# Reading a Binding Surface: A Minibinder against Methylenetetrahydrofolate Reductase

A pair of neighbouring phenylalanines stands on one helix of this target, exposed where a binder can reach them. Greasy rings on a protein's surface are natural anchor points, and much of this interface gathers around the second of the two. The target is methylenetetrahydrofolate reductase from Lactococcus, an enzyme of folate metabolism.

Target sequence: MKITDIYKEKNKANKSVVSLEIFPPKTDAGIETIYNTVAGLTRKPDFISVTYGAMGSYGRENKTLEIAEKIKKEYAIETMHHLTSINNNPEQITEILQEIKSKNVENILALRGDVPVGAHREDFPDAYHYAYELISDIKKAGDFDVAAAIYPEGHVDSPLEVENIEHVKRKYDAGANFFVSQLFFDNDKFLRLNDYVKNSGIKAPIAAGIMPVLQKSQAERMIFFGASLPTRLIKIINKYKESPDDLRKAGMDYAFEQIDDLLSRGVDGVHIYTMNKPFVANQMMDKYL

In this numbering the pair is Phe224 and Phe225. Around them lie other kinds of surface: positively charged Lys26 and Arg221, a loop running from Thr51 to Met55, and a greasy spot at Ile86.

The binder is a minibinder of 63 residues folded into three helices. Helix 1 runs past Lys26 towards Ile86, helix 2 leans on the phenylalanine pair, and helix 3 crosses the middle of the site before the chain ends in a short loop.

Starting binder sequence: SEEEKVKKLLIKELEFYVKNFKKNPVNKYLKDLLKGSKEGKFSLEEMEDIVILPYIFLVMGSH

Here is the predicted structure of the unmutated complex.
Amino acid sequence: MKITDIYKEKNKANKSVVSLEIFPPKTDAGIETIYNTVAGLTRKPDFISVTYGAMGSYGRENKTLEIAEKIKKEYAIETMHHLTSINNNPEQITEILQEIKSKNVENILALRGDVPVGAHREDFPDAYHYAYELISDIKKAGDFDVAAAIYPEGHVDSPLEVENIEHVKRKYDAGANFFVSQLFFDNDKFLRLNDYVKNSGIKAPIAAGIMPVLQKSQAERMIFFGASLPTRLIKIINKYKESPDDLRKAGMDYAFEQIDDLLSRGVDGVHIYTMNKPFVANQMMDKYL
Amino acid sequence: SEEEKVKKLLIKELEFYVKNFKKNPVNKYLKDLLKGSKEGKFSLEEMEDIVILPYIFLVMGSH
């Protein structure tokens, strides 16, 4: 099923899409934990997104596709395959897309390629340089729904709001069917961007990306990567920094407050970065589905 | 051990980030994380977060 069809069905019911994101574990035992978690969900997400990793499958079998296919086929939950173009030329991308198509996986999140640092674009003419180039090739290769990323807090390479919107338009014009946002901790940042995109004439669904902050070290790393943490969240982290169990609970409660507010405002969807934590998946499904 | 095998795979992925995302101050931070990972300063759970967060911000965060 196409995820845009899921959005249409949920919209008719006056409901938002609720989806989960997972990453392929490095071990077979870790992969079995994923399947046990999915099997134990009493309430199921609208779809599950599976990350590809910066190196894809680490030069091994495509574990993203294996997991995405099995969840769809054996657990009856729709899936989305992340696809990154880093270190992949168009021929390699075509081969990957045919493999994805052969396994009846219908939904892809298109993520950029990058030119290696210190290289010039003219030295790598076959490389993907922007996500919209990859989106275009995915749409040519088969009947896929294609998601693209959107950035509520702006992008380091496009810090001006007008530049951020032009990138959204380029992705949409290249064929993006829906969007998933980068994580944020200030709902007004997402809502402002969502309104701006919708008022520009882009009618594609936009999911709000939410990640619970479960550890002090996660917050520290996210700040370093440029995430903006509101003062209230910083105070929560500082209050419970010596009590990991209390911090985990407070971090989940903060994410619940974000999601409750977003749902009350009628957003198209909420996309939850689980970090492969079974209790995150279980609690989110129990509360929202 | 299975934990040691997983840690080696996570170190290889972090080496990939250091090699391919060279803009500072992010690259210096990635190098510091790589060094700490090789020195055994992080738990397996922490190393999983160390590797997945760059994916979210650097790979998903690209135009």

Every structure and every binding outcome below is a computed estimate, and only experiments could confirm it. Each mutant is compared with the running best, which at the outset is the starting design. A substitution is carried forward only if its mutant replaces the running best.

## 1. F16Y

The first substitution, F16Y, falls on helix 1 of the binder. The binder bearing it is predicted to stick to the target as well as the running best, which therefore stays as it is.

Phe16 packs against the target's Ala54, Met55 and Ile86. Tyr16 still rests on Ala54 and Ile86 but loses Met55, and its added hydroxyl finds no hydrogen-bonding partner on the target. Probably the aromatic ring, common to both residues, does most of the work here.

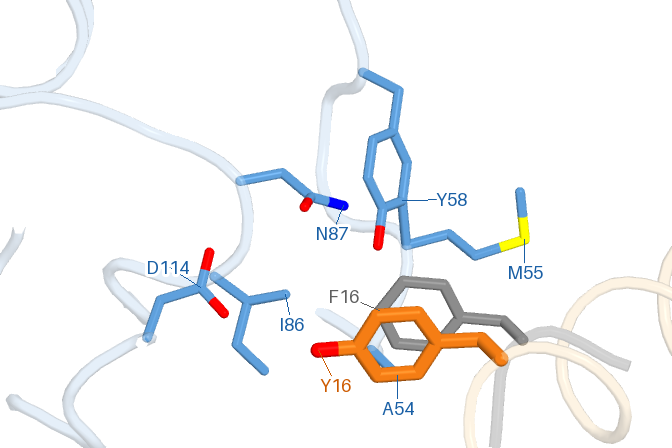
Close-up of the target bound by the F16Y variant, predicted to associate as readily as the running best, with the old side chain in gray, the new one in orange, and target residues including Ala54, Met55 and Ile86 in blue. Here and below, any dashes link polar atoms that lie close in one sampled model; the text goes by what most predictions agree on, which may be fewer bonds.

## 2. V59L

V59L lies near the end of the binder's helix 3. The predicted affinity of this variant, set against the running best, comes out even, and the substitution is not kept.

Val59 touches the target's Ala54 and Ile86, whereas Leu59 keeps only Ala54. Elsewhere, the side chain of the binder's Glu13 gains a hydrogen bond to the backbone of Ala54 and packs against that residue. Both versions of position 59 are greasy and similar in size, which may be why the exchange matters so little.

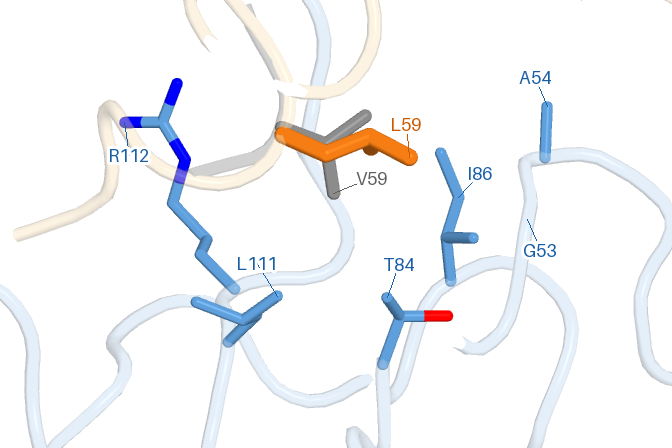
Close-up of the target bound by the V59L variant, predicted to associate as readily as the running best, with Ala54, Thr84 and Ile86 among the target residues drawn.

## 3. Y17G

Y17G returns to helix 1 and strips a large aromatic side chain down to a hydrogen. The mutant should, by prediction, bind the target less avidly than the running best, so it is set aside.

Tyr17 packs on the target's Ala54, while Gly17 merely comes near Met55. Other contacts shift too: Phe16 leaves Ala54 for Gly56 and Ser57, Lys23 loses its salt bridge with Asp157, and Val26 comes away from Phe225. A likely reason for the decline is that glycine has no side chain with which to replace the lost surface.

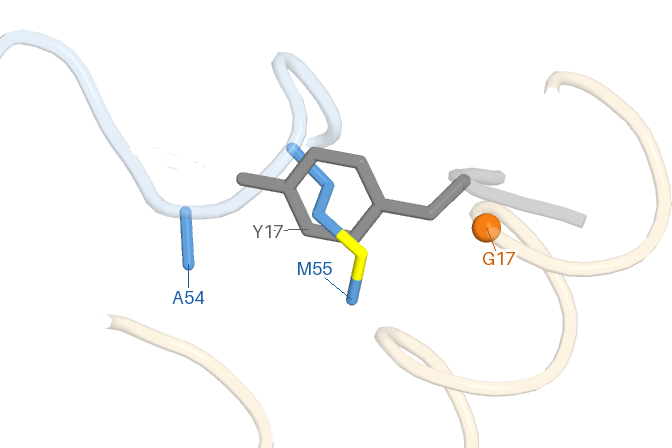
Close-up of the target bound by the Y17G variant, predicted to associate less readily than the running best, with target residues Ala54 and Met55 drawn.

## 4. Y55A

Y55A sits in the middle of helix 3. Bottom line on Y55A: poorer predicted binding, and the running best stands.

Tyr55 is one of the busiest residues in the binder. Its ring packs against the target's Thr51, Gly53 and His82, and its side chain hydrogen-bonds to both His82 and the backbone of Tyr52. Ala55 holds none of these contacts. Nearby, Leu53 loses Met275, and Met60 loses His82 and Tyr273. The simplest inference is that alanine is too small and too nonpolar to stand in for a ring carrying a hydroxyl.

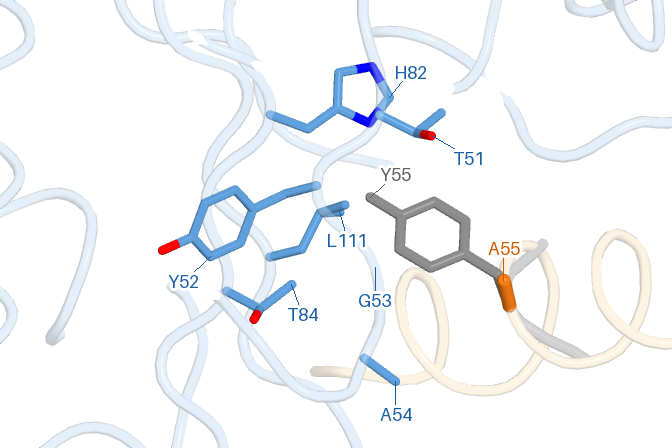
Close-up of the target bound by the Y55A variant, predicted to associate less readily than the running best, with Thr51, Tyr52, Gly53 and His82 among the target residues drawn.

## 5. L9A

L9A trims a greasy side chain on helix 1. In our computational screen, L9A is predicted to leave binding unchanged, and it is not carried forward.

Leu9 packs on the target's Lys26, and Ala9 is too short to keep any steady contact. Yet the loss seems to cost little, perhaps because Lys26 also meets Val6, Leu10 and the negatively charged Glu13 of the binder.

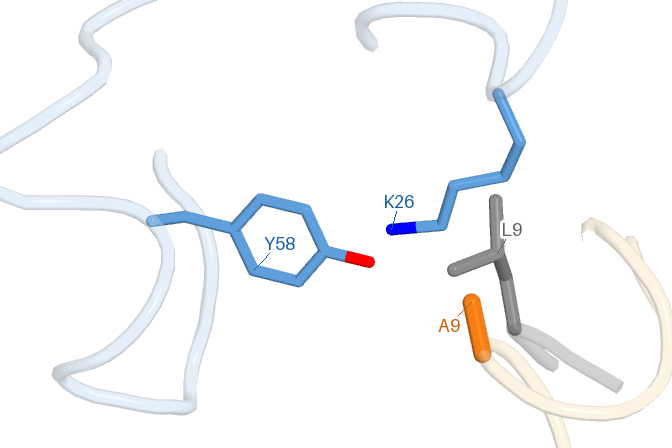
Close-up of the target bound by the L9A variant, predicted to associate as readily as the running best, with target residues Lys26 and Tyr58 drawn.

## 6. N20L

N20L replaces a polar side chain with a greasy one near the end of helix 1. The binder bearing N20L is predicted to stick to the target better than the running best. It becomes the new running best, and later mutants carry Leu20.

Asn20 only grazes the target's Val117. Leu20 packs on Ile86 instead, although Lys23 gives up its salt bridge with Asp157 in the same model. The gain plausibly comes from matching a nonpolar side chain to a nonpolar patch that asparagine leaves unused.

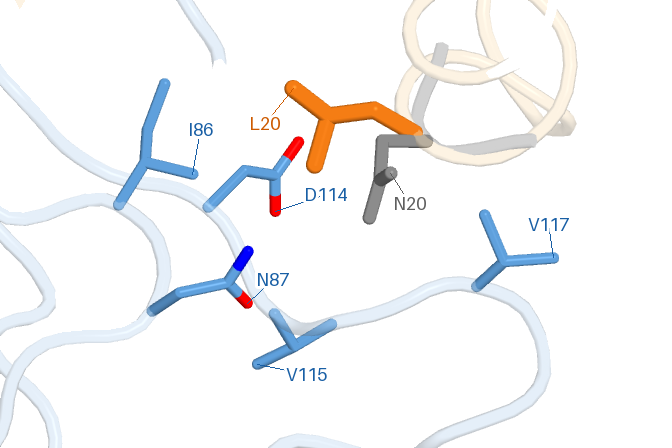
Close-up of the target bound by the N20L variant, predicted to associate more readily than the running best, with Ile86, Asn87 and Val117 among the target residues drawn.

## 7. F42H

F42H changes a loop residue ahead of helix 3. Its predicted affinity, set against the running best, comes out even, so Phe42 remains.

Both Phe42 and His42 lie near the target's Arg221 without making a firm contact. A position that hardly engages the target probably has little influence on binding, whichever of these rings it carries.

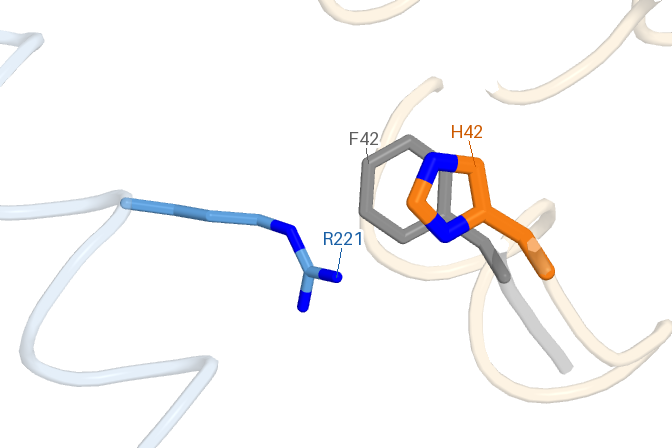
Close-up of the target bound by the F42H variant, predicted to associate as readily as the running best, with target residue Arg221 drawn.

## 8. G61S

G61S adds a small polar side chain in the loop after helix 3. The mutant should, by prediction, bind the target just as the running best does, and Gly61 is retained.

Gly61 sits close to the target's Arg112, Tyr151 and His155 without a settled contact. Ser61 packs on His155, and its backbone hydrogen-bonds to the same residue. At the far end of the interface, Glu2 loses its packing on Thr27. The local gain may simply be too small to register.

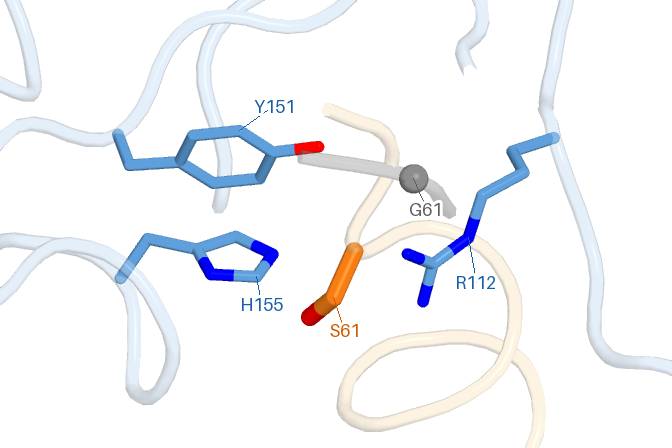
Close-up of the target bound by the G61S variant, predicted to associate as readily as the running best, with target residues Arg112, Tyr151 and His155 drawn.

## 9. V26I

V26I lengthens a greasy side chain on helix 2. Bottom line on V26I: predicted binding unaffected, with Val26 kept.

Val26 packs on the target's Phe225, and so does Ile26. The extra carbon brings no new partner, so the two side chains seem interchangeable against this ring.

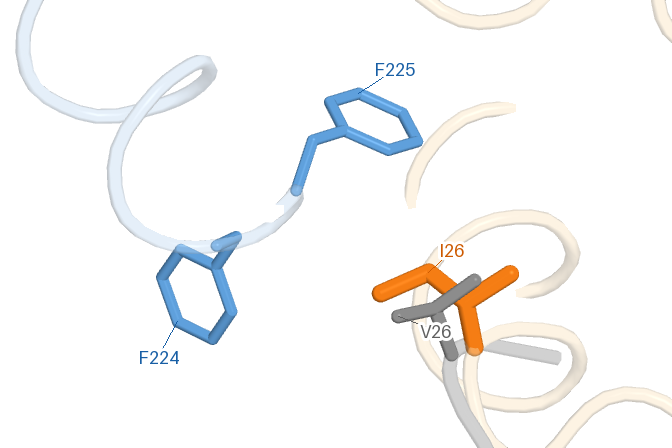
Close-up of the target bound by the V26I variant, predicted to associate as readily as the running best, with target residues Phe224 and Phe225 drawn.

## 10. M60K

M60K puts a positive charge at the end of helix 3. In our computational screen, M60K is predicted to leave binding unchanged, and Met60 stays.

Met60 packs on the target's Leu111, and its backbone hydrogen-bonds to Tyr151. Lys60 preserves both contacts, then adds a salt bridge with Glu21, a hydrogen bond to Tyr273 and packing on His82. Farther off, Asp49 loses its hydrogen bond to Gln218. The longer list of contacts does not explain the even result. It is a useful warning against judging a design by counting them.

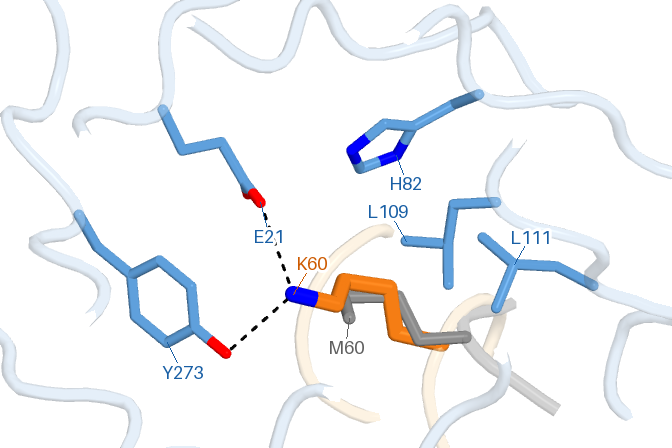
Close-up of the target bound by the M60K variant, predicted to associate as readily as the running best, with Glu21, His82, Leu111 and Tyr273 among the target residues drawn.

## 11. E2W

E2W swaps a small charged residue for a bulky aromatic one at the start of helix 1. The binder bearing it is predicted to stick to the target as well as the running best, and Glu2 remains.

Glu2 packs on the target's Thr27, while Trp2 settles on nothing. Size alone evidently does not secure a contact here, and the one that is lost appears to be worth little.

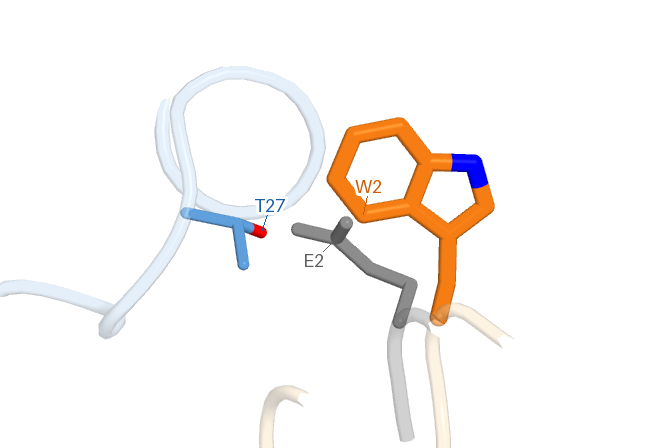
Close-up of the target bound by the E2W variant, predicted to associate as readily as the running best, with target residue Thr27 drawn.

## 12. F42Y

F42Y revisits the loop position near Arg221, this time adding a hydroxyl to the ring. The predicted affinity of the variant, set against the running best, comes out even, and Phe42 is kept again.

Tyr42, like Phe42, only skirts Arg221. As with histidine at this position, the likely reason is that the side chain has too little contact with the target to matter.

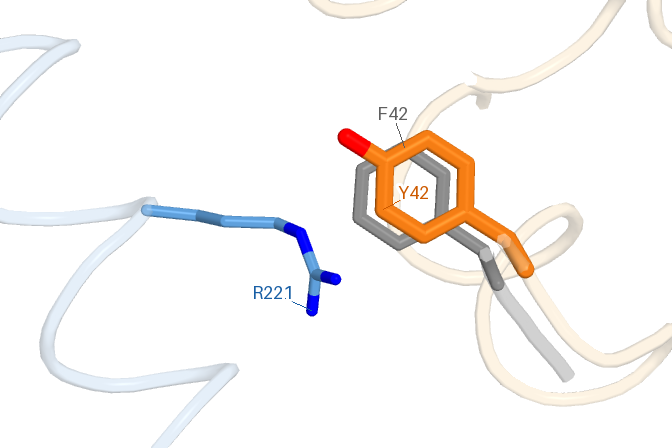
Close-up of the target bound by the F42Y variant, predicted to associate as readily as the running best, with target residue Arg221 drawn.

## 13. S62G

S62G removes a small polar side chain from the binder's final loop. The mutant should, by prediction, bind the target more avidly than the running best. It takes over that role, so Gly62 now joins Leu20.

The backbone of Ser62 hydrogen-bonds to the target's Tyr151 and Lys171, and Gly62 keeps only the Tyr151 bond. The gains lie elsewhere: Phe21 packs on Val115, Lys23 on Pro116, and the backbone of Leu58 bonds to that of Asp114. Glu2 again loses Thr27. Contacts at position 62 itself do not explain the improvement. Those at a distance might contribute, but the model cannot show that they cause it.

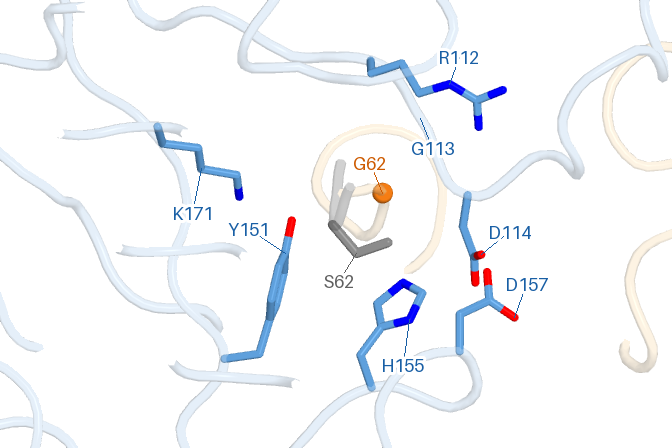
Close-up of the target bound by the S62G variant, predicted to associate more readily than the running best, with Asp114, Tyr151, His155 and Lys171 among the target residues drawn.

## 14. P54A

P54A exchanges proline for the smaller alanine within helix 3. Bottom line on P54A: improved predicted binding, and Ala54 is added to Leu20 and Gly62 in the running best.

Pro54 and Ala54 of the binder both pack on the target's Phe225, so the direct contact survives the loss of size. Elsewhere Phe21 reaches Ile86, Lys23 reaches Ala119 and Asp49 reaches Met275, while Gly61 loses its backbone bond to His155. These shifts may help, but the contacts leave the cause open.

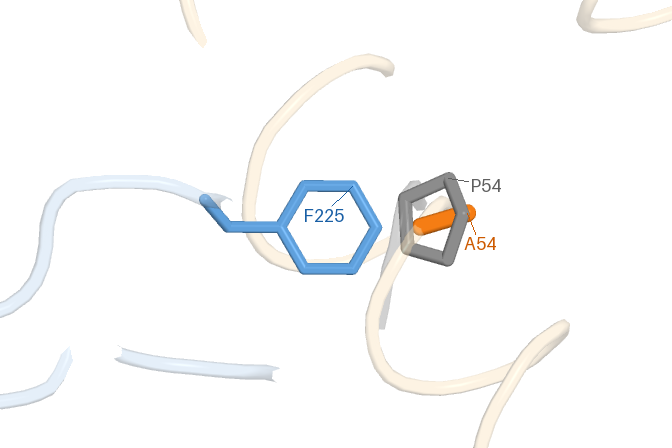
Close-up of the target bound by the P54A variant, predicted to associate more readily than the running best, with target residue Phe225 drawn.

## The final design

The overall best is the P54A mutant, which carries N20L, S62G and P54A together. Its predicted binding is far better than that of the starting design.

Final binder sequence: SEEEKVKKLLIKELEFYVKLFKKNPVNKYLKDLLKGSKEGKFSLEEMEDIVILAYIFLVMGGH

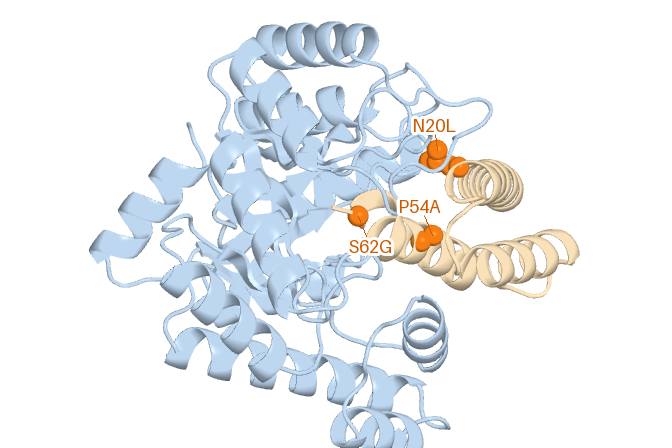
The whole final complex, with the target in pale blue, the binder in pale orange, and the side chains that differ from the start, at positions 20, 54 and 62, as orange spheres.

## What this target wants from a binder

The predictions favor a tyrosine at position 55, where a ring and a hydroxyl together serve the target's Thr51 to Gly53 loop and His82. Alanine there is the clearest thing to avoid. They also favor keeping a side chain at position 17 rather than glycine, though Tyr17 makes no listed contact in the final model, so part of its value may be indirect.

At position 20 a greasy side chain suits the nonpolar surface at Ile86 better than asparagine does. Around Phe225, the final model gathers Val26, Tyr29, Leu30, Leu53, Ala54 and Phe57. Of these, only positions 26 and 54 are varied: valine and isoleucine perform alike, and alanine is preferred to proline. Glycine is preferred to serine at position 62, for reasons the contacts leave unclear.

Charge plays a supporting part in the model, with Glu13 facing Lys26, Glu46 facing Arg221, and Glu45 and Asp49 facing Lys277. None of these pairings is tested by substitution, so they are sensible features to preserve, not proven requirements.

Other positions look forgiving of the changes tried: 2, 9, 16, 42, 59, 60 and 61. The predictions favor spending effort where a side chain can fill an unused patch of matching character, and avoiding cuts to residues that already hold several contacts at once.